Designing a minibinder against GreA

A methionine, greasy and flexible, sits among alanines and charged residues on a helix of GreA, a bacterial transcription elongation factor. Our starting point is a 91-residue minibinder that lays two helices against this surface. Every structure and every change in binding here is computed, and none is measured at the bench.

The target sequence: MVKLIVSWESLQRRREELEELVTKKIPQNSKDIAVARSYGDLRENAEFKAAKEMQSVLMRRKGELELMLSHAQGTDFREVDASRVGAGTVVELEPVGTDGAPLRYTILGAWDSQPEEGIISYQTVVAQALIGHEVGEELDLALDGGQIARMRVTSITPYAAPTGT

The starting design, our current lead: SKIEKLEKKLEELKKEMKENEKKMKRLEKLLERLEKRNGDSKTAKRLIKAIKYELMMLGFEQIMINDMIDFVEYEIFELSEEEEEEEEENQ

Co-folded model of the target and the binder:
């Protein structure tokens, strides 16, 4: 079974979120349903309807978190070989033969994408095109919006994870 | 084509935004009913807090979706203008 590679921090956040959901939020919601149900013979009350709607919300979030966690494997990217582009590297590129701004990508795990910050998952088309290249190599990159740019790799450095694990 | 792919992505984003809006409206109605009926109940207060938190989360998602829509719409506009300029220059 192929697992998604994610940062250790992302994995821990998702695990903590699931734990809070299962041990605190869902049980409290069950109590709220029971209390709202006890308010009388007529069941059209706002508290009961709201508690049932929140039950649906919480159960959906639980299922989503369980599915995500079942397919994930954590890493802290510590032993990255930065001689080539790979997951856990920061890659800088410059345009070749055309006007354009230099590009910088940080390639991380499947849950780590922040495109506006230049952080992309190793699964993206751009990252897959970059992986394996060395400093000095040129390649065509397909950017957002379908633009194709000729770029040269100018720098590959290890990603510096935040302190700790 | 590039524009066709972007238009398909745009449709998907707009659909997601509509679904998000439906969830928010449903929760907003429930919140109004809770606040009008009885603000003193401990159960009502917890539900109000939980619903407000979910509405906040949906609001952040709505902003992010709208930003993506604006970006895709602008990209489509730019590509369409480039095609029109090339056609006029070739006349």
């Amino acid at each position: 079974m192929v697992k998604l590679i994610v940062s250790w921090e992302s994995l821990q956040r998702r695990r903590e979120e699931l734990e809070e959901l299962v041990t605190k939020k869902i049980p409290q919601n069950s109590k709220d349903i029971a209390v709202a149900r006890s308010y009388g013979d007529l069941r059209e009350n706002a508290e009961f309807k709201a508690a049932k709607e929140m039950q649906s919300v919480l159960m959906r979030r639980k299922g989503e978190l369980e599915l995500m966690l079942s397919h994930a494997q954590g890493t802290d990217f510590r032993e990255v070989d930065a001689s080539r582009v790979g997951a856990g590297t920061v890659v800088e590129l410059e345009p070749v033969g055309t006007d354009g701004a230099p590009l910088r990508y940080t390639i991380l795990g499947a849950w780590d994408s922040q495109p506006e910050e230049g952080i992309i998952s190793y699964q993206t088309v751009v990252a897959q095109a970059l992986i394996g290249h060395e400093v000095g190599e040129e390649l065509d990159l397909a950017l957002d919006g379908g633009q194709i740019a000729r770029m040269r790799v100018t720098s590959i450095t290890p990603y510096a994870a935040p302190t700790g694990t | 084509s590039k524009i066709e792919k972007l238009e398909k992505k745009l449709e998907e984003l707009k659909k997601e935004m509509k679904e998000n809006e439906k969830k928010m409206k449903r929760l907003e109605k429930l919140l109004e009913r809770l606040e009008k009926r009885n603000g003193d109940s401990k159960t009502a207060k917890r539900l109000i807090k939980a619903i407000k938190y979910e509405l906040m989360m949906l609001g952040f998602e709505q902003i992010m979706i709208n930003d993506m829509i604006d970006f895709v719409e602008y990209e489509i506009f730019e590509l369409s203008e480039e095609e029109e300029e090339e056609e006029e220059e070739n006349q």

Each candidate is made from the current lead and compared with it. Replacements are always in the binder.

1. We replace Asp67 with Glu, in the second helix, where the aspartate has no steady contact with GreA. Is this candidate predicted to bind more tightly than the current lead? No, about as tightly, so the lead stands. The longer acid finds no steady partner either. The binder's Glu54 loses its salt bridge to the target's Arg61, at no evident cost.

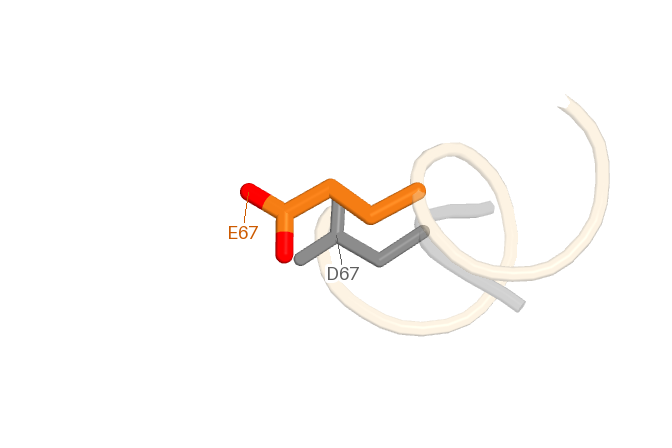
Asp67 to Glu, with the old side chain gray and the new one orange; target residues are blue in close-ups, but none is near enough to draw here. Each close-up shows one of several predicted models, with close polar atoms joined by dashes; the text goes by what most predictions agree on, which may be fewer bonds.

2. Ala44, early in the second helix, rests against the target's Glu47. Would you expect Ala44 to Val to help the binder engage? No, predicted engagement seems unaffected, and we keep alanine. Valine still touches Glu47, but the pose shifts. The binder's Ser41 loses its hydrogen bond to that glutamate, while its Glu61 gains a salt bridge to the target's Arg61, so gains and losses may cancel.

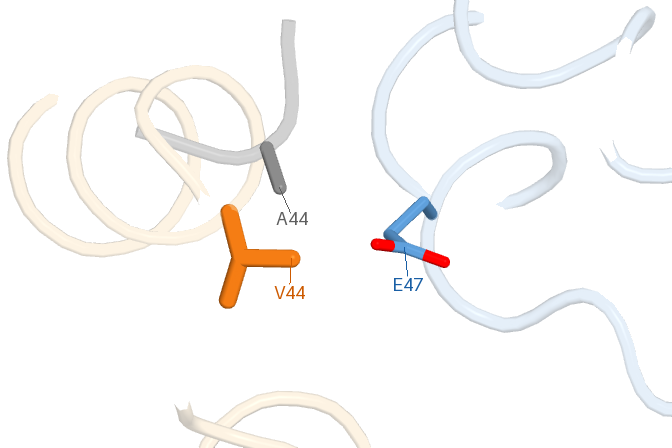
Ala44 to Val, beside the target's Glu47.

3. Now take Leu34 to Val, Arg37 to Tyr, Ile51 to Lys and Leu79 to Asn. On the target, Leu34 covers Ala46, Glu47 and Ala50, Arg37 meets Ala46, and Ile51 meets Met54; Leu79 has no steady partner. Judge this candidate: does predicted binding drop? Yes, steeply, and no reliable pose emerges. Shrinking one hydrophobic contact and putting a charge on another could both hurt, though we cannot separate their effects.

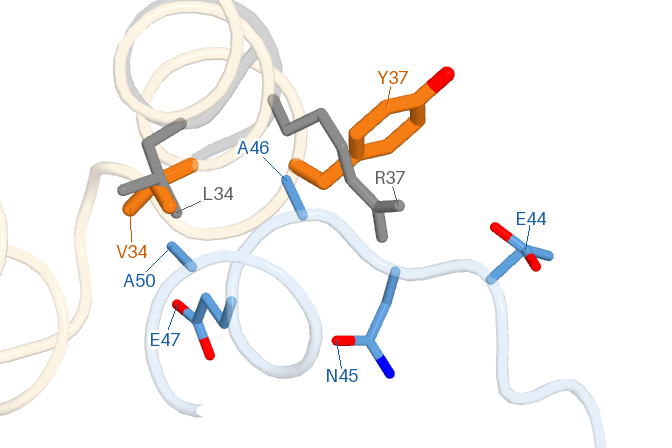
Leu34 to Val and Arg37 to Tyr, overlaid on the lead's pose near the target's Ala46, Glu47 and Ala50.

4. Next come Lys2 to Glu, Arg26 to Glu, Arg46 to Tyr and Glu75 to Leu. Arg26 forms a salt bridge with the target's Glu53, and Arg46 forms one with Asp32 while leaning on Gln28; the others make no steady contact. What's the verdict? Unfavourable, with much weaker predicted binding and an uncertain pose. Both arginines complement target acids, so removing them, and facing Glu53 with another acid, is a plausible cause.

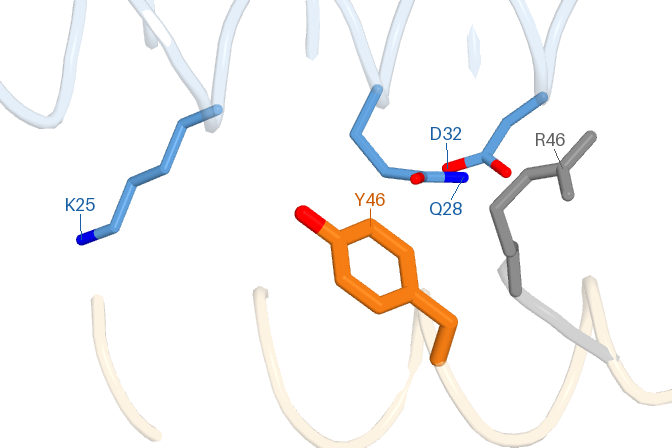
Arg46 to Tyr, with the target's Lys25, Gln28 and Asp32.

5. We return to the alanine beside the target's Glu47 and try Ala44 to Asp. Does this variant bind more tightly in the model? No, far less tightly, and it cannot be placed with confidence. Since the similarly sized valine is tolerated, the likely trouble is charge: one carboxylate pressed against another.

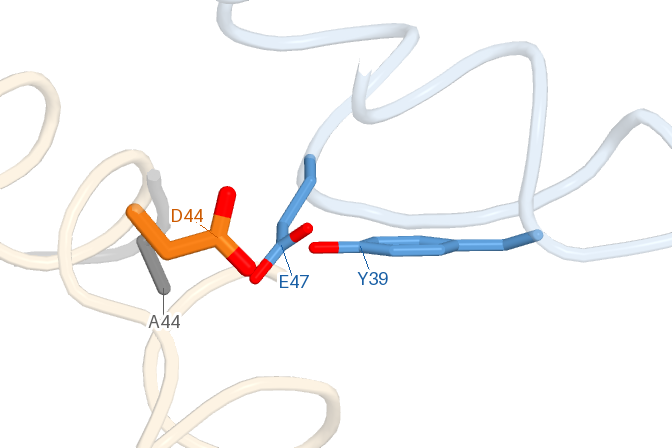
Ala44 to Asp, overlaid on the lead's pose beside the target's Tyr39 and Glu47.

6. Leu47, in the second helix, lies against the target's Glu47, Ala50 and Ala51. Would you expect Leu47 to Glu to help? No, it should hinder engagement severely, and the prediction offers no trustworthy pose. Alanine methyl groups suit a leucine but do nothing to repay a carboxylate for the water it sheds, and the neighbouring target glutamate probably adds repulsion.

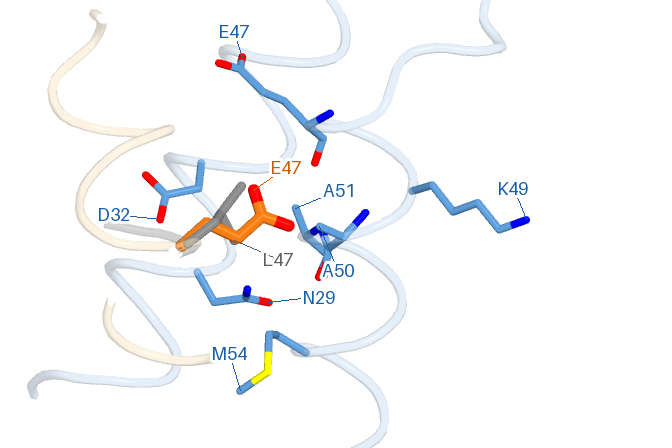
Leu47 to Glu, overlaid on the lead's pose among the target's Glu47, Ala50, Ala51 and Met54.

7. Consider Lys2 to Gln, Leu30 to Met, Arg33 to Gly and Glu54 to Arg. Lys2 has no steady partner, Leu30 touches the target's Lys49 and Glu53, Arg33 sits near the like-charged Lys49, and Glu54 touches Val57 and pairs with Arg61. Does predicted binding drop? Yes, it drops, leaving the pose in doubt. An arginine facing Arg61 could repel it, and glycine may loosen the first helix, but neither is tested alone.

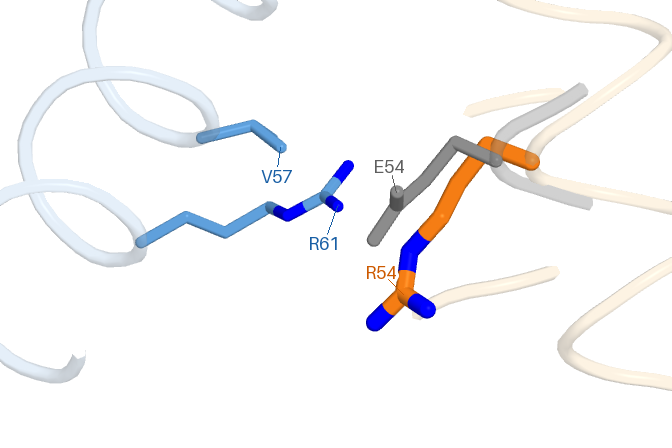
Glu54 to Arg, overlaid on the lead's pose with the target's Val57 and Arg61.

8. Thr43, near the start of the second helix, nestles against the target's Asp32 and Glu47. What's the verdict on Thr43 to Ser? Unfavourable: predicted binding is weaker, with no dependable pose. Serine keeps the hydroxyl and gives up a methyl group, which suggests that nonpolar bulk matters here.

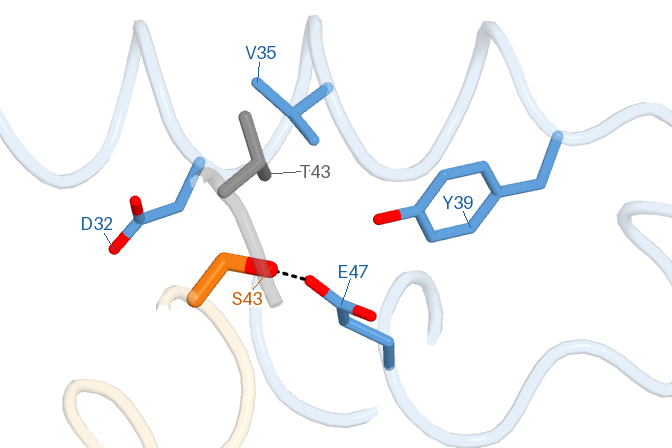
Thr43 to Ser, with the target's Asp32, Val35, Tyr39 and Glu47.

9. In the first helix we make Leu6 to Val, Leu27 to Ala, Leu34 to Glu and Arg37 to Lys. Leu6 has no steady contact, Leu27 touches the target's Glu53, and Leu34 and Arg37 both meet Ala46, the leucine also reaching Glu47 and Ala50. Is the predicted grip tighter? No, it is far looser, and the pose is unresolved. The smaller side chains may leave gaps, and the new acid would face alanines and a glutamate; any of these could contribute.

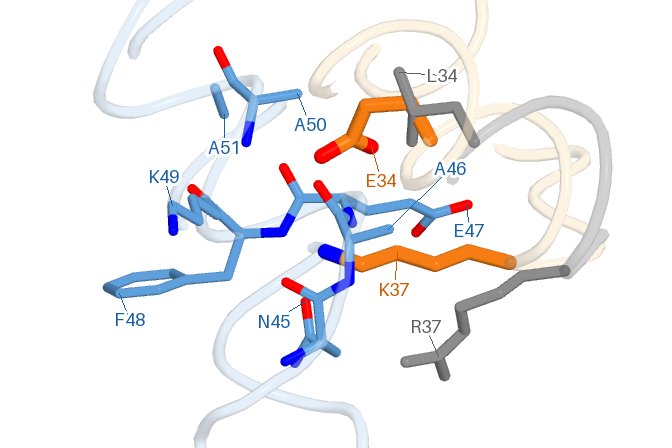
Leu34 to Glu and Arg37 to Lys, overlaid on the lead's pose near the target's Ala46, Glu47 and Ala50.

10. Try Leu30 to Phe, Arg37 to His, Thr43 to Ile and Leu47 to Met. The old residues touch the target's Lys49 and Glu53, its Ala46, its Asp32 and Glu47, and its Glu47, Ala50 and Ala51, respectively. Would you expect this set to help? No, it is predicted to hinder engagement greatly, and no convincing pose remains. Reshaping so many contacts at once may spoil the fit, but we cannot blame any one replacement.

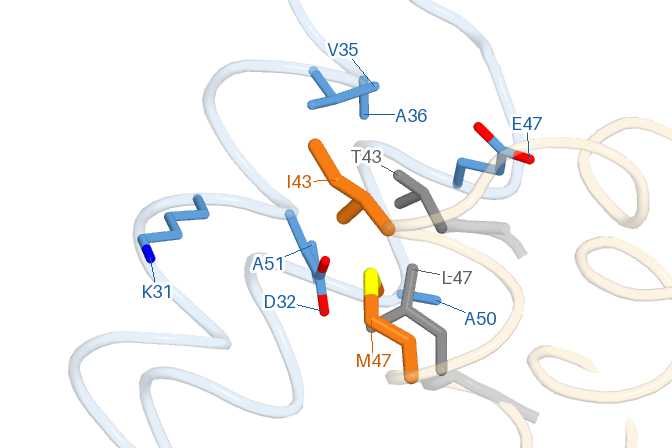
Leu47 to Met and Thr43 to Ile, overlaid on the lead's pose with the target's Asp32, Val35, Glu47 and Ala50.

11. Tyr53, in the second helix, only grazes the target's Arg61. Judge Tyr53 to Trp: does predicted binding drop? No, it climbs sharply, and this becomes the current lead. Tryptophan lies against the target's Leu21, Lys25, Leu58 and Arg61. Its broad ring probably buries the leucines and the aliphatic stems of the basic residues better than tyrosine can. The pose also shifts: the binder's Met57 reaches the target's Glu17 and its Glu61 pairs with Arg61, albeit near Glu64, while its Leu30 leaves Lys49.

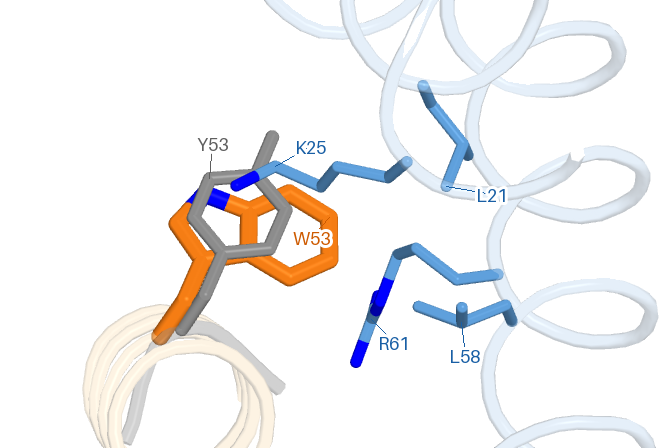
Tyr53 to Trp, with the target's Leu21, Lys25, Leu58 and Arg61.

12. With Trp53 in place, we make Lys23 to Arg, Leu34 to Met, Leu47 to Tyr and Glu61 to Ser. Lys23 lies near the target's Arg60, the leucines cover its patch around Ala50, with Leu47 reaching Met54, and Glu61 pairs with Arg61 close to Glu64. What's the verdict? Unfavourable, with far weaker predicted binding and no credible pose. Tyrosine may crowd the alanine patch, and serine cannot keep the salt bridge, though the causes remain entangled.

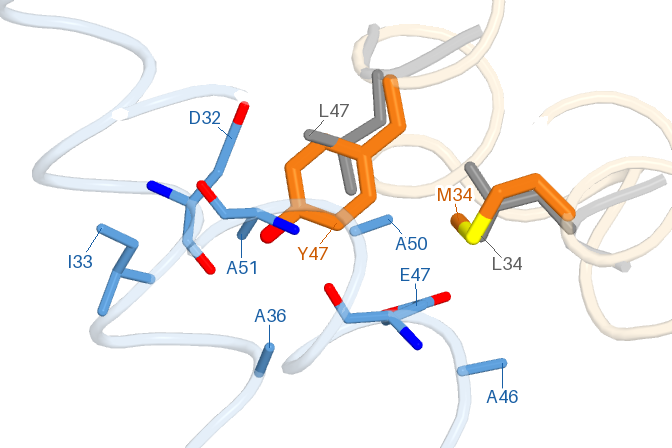
Leu47 to Tyr and Leu34 to Met, overlaid on the lead's pose with the target's Ala46, Glu47, Ala50 and Ala51.

13. Along the second helix we make Thr43 to Ile, Glu61 to Asp, Met68 to Arg and Tyr74 to Gln. Thr43 touches the target's Asp32 and Glu47, Glu61 pairs with Arg61, Met68 has no steady partner, and Tyr74 meets Val125. Is this candidate predicted to bind more tightly? Yes, and all these replacements pass into the current lead. Ile43 adds the target's Val35 and Ala36 to threonine's contacts, Asp61 keeps the salt bridge, Arg68 just brushes Gln123, and Gln74 stays on Val125. The binder's Leu34 slips off Glu47. Isoleucine's extra nonpolar surface is an appealing explanation, given the serine result, but it is never isolated and also appears in candidate 10.

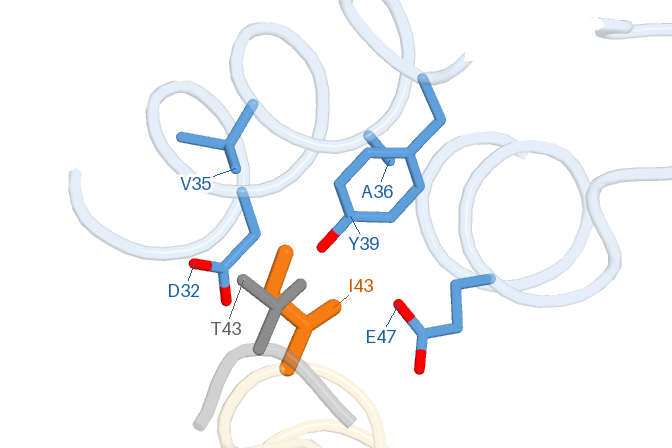
Thr43 to Ile, with the target's Asp32, Val35, Ala36 and Glu47.

14. Leu30, in the first helix, now rests on the target's Ala50 and Glu53. Would you expect Leu30 to Tyr to help? No, it should hinder engagement badly, by this prediction, so leucine stays. Tyrosine keeps those contacts and adds Lys49, and a little packing appears elsewhere. However, the binder's Trp53 loses the target's Leu21 and Lys25, and its Lys23 loses a salt bridge to Glu64. The bulky ring seems to buy local contact at the expense of more valuable distant ones.

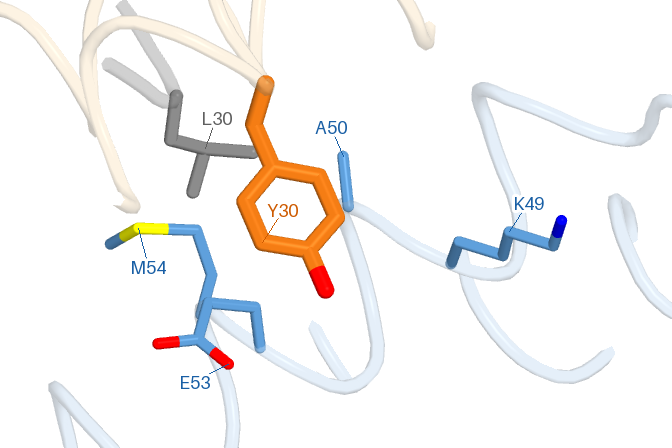
Leu30 to Tyr, with the target's Lys49, Ala50, Glu53 and Met54.

15. We revisit Asp67 to Glu, with the aspartate now hydrogen-bonded to the target's Ser113 and touching Thr124. Does predicted binding drop? No, it holds steady, and the lead keeps aspartate. Glutamate makes the same contacts, so this loop apparently accepts either length of acid.

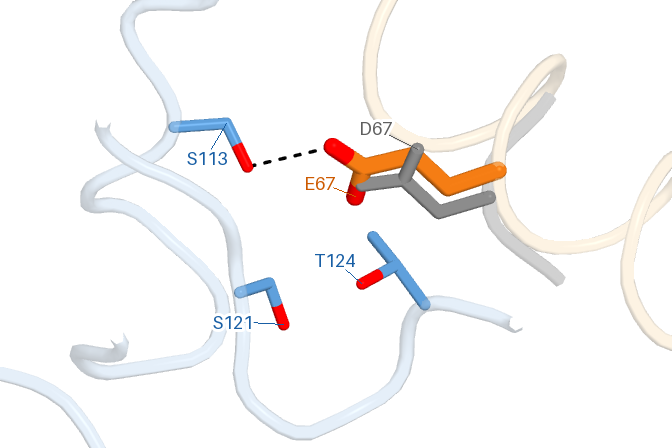
Asp67 to Glu, with the target's Ser113, Ser121 and Thr124.

The best design is candidate 13, which carries Trp53, Ile43, Asp61, Arg68 and Gln74. It has a confidently modelled interface and is predicted to bind far better than the starting design.

Its sequence: SKIEKLEKKLEELKKEMKENEKKMKRLEKLLERLEKRNGDSKIAKRLIKAIKWELMMLGFDQIMINDRIDFVEQEIFELSEEEEEEEEENQ

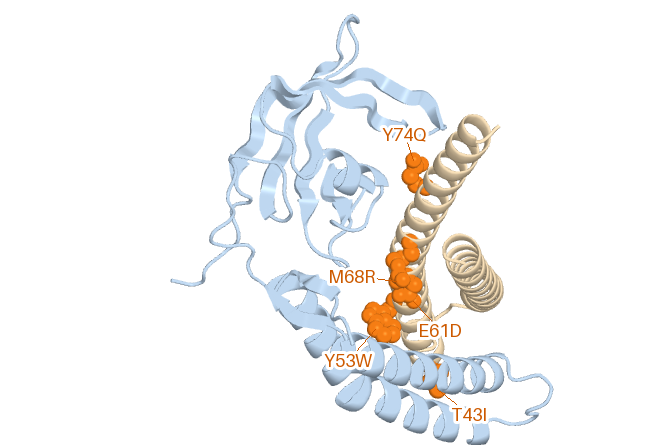
The final complex, with the target pale blue, the binder pale orange and the side chains that differ from the start as orange spheres.

What, then, does GreA want? The predictions most clearly favour tryptophan at binder position 53, against the target's Leu21, Lys25 and Arg61. They favour aliphatic side chains at binder positions 30, 34, 47 and 51, over the target's Ala50, Ala51 and Met54, and probably isoleucine at 43, toward Val35 and Ala36. Around this core, with evidence only from grouped replacements, they favour matched charges: binder arginines at 26 and 46 for the target's Glu53 and Asp32, and binder acids at 54 and 61 for its Arg61. Either acid serves at binder position 67, and alanine or valine at 44. They disfavour acids at 44 or 47 beside the target's Glu47, trimming 43 to serine, and a tyrosine at 30 that appears to unseat the tryptophan.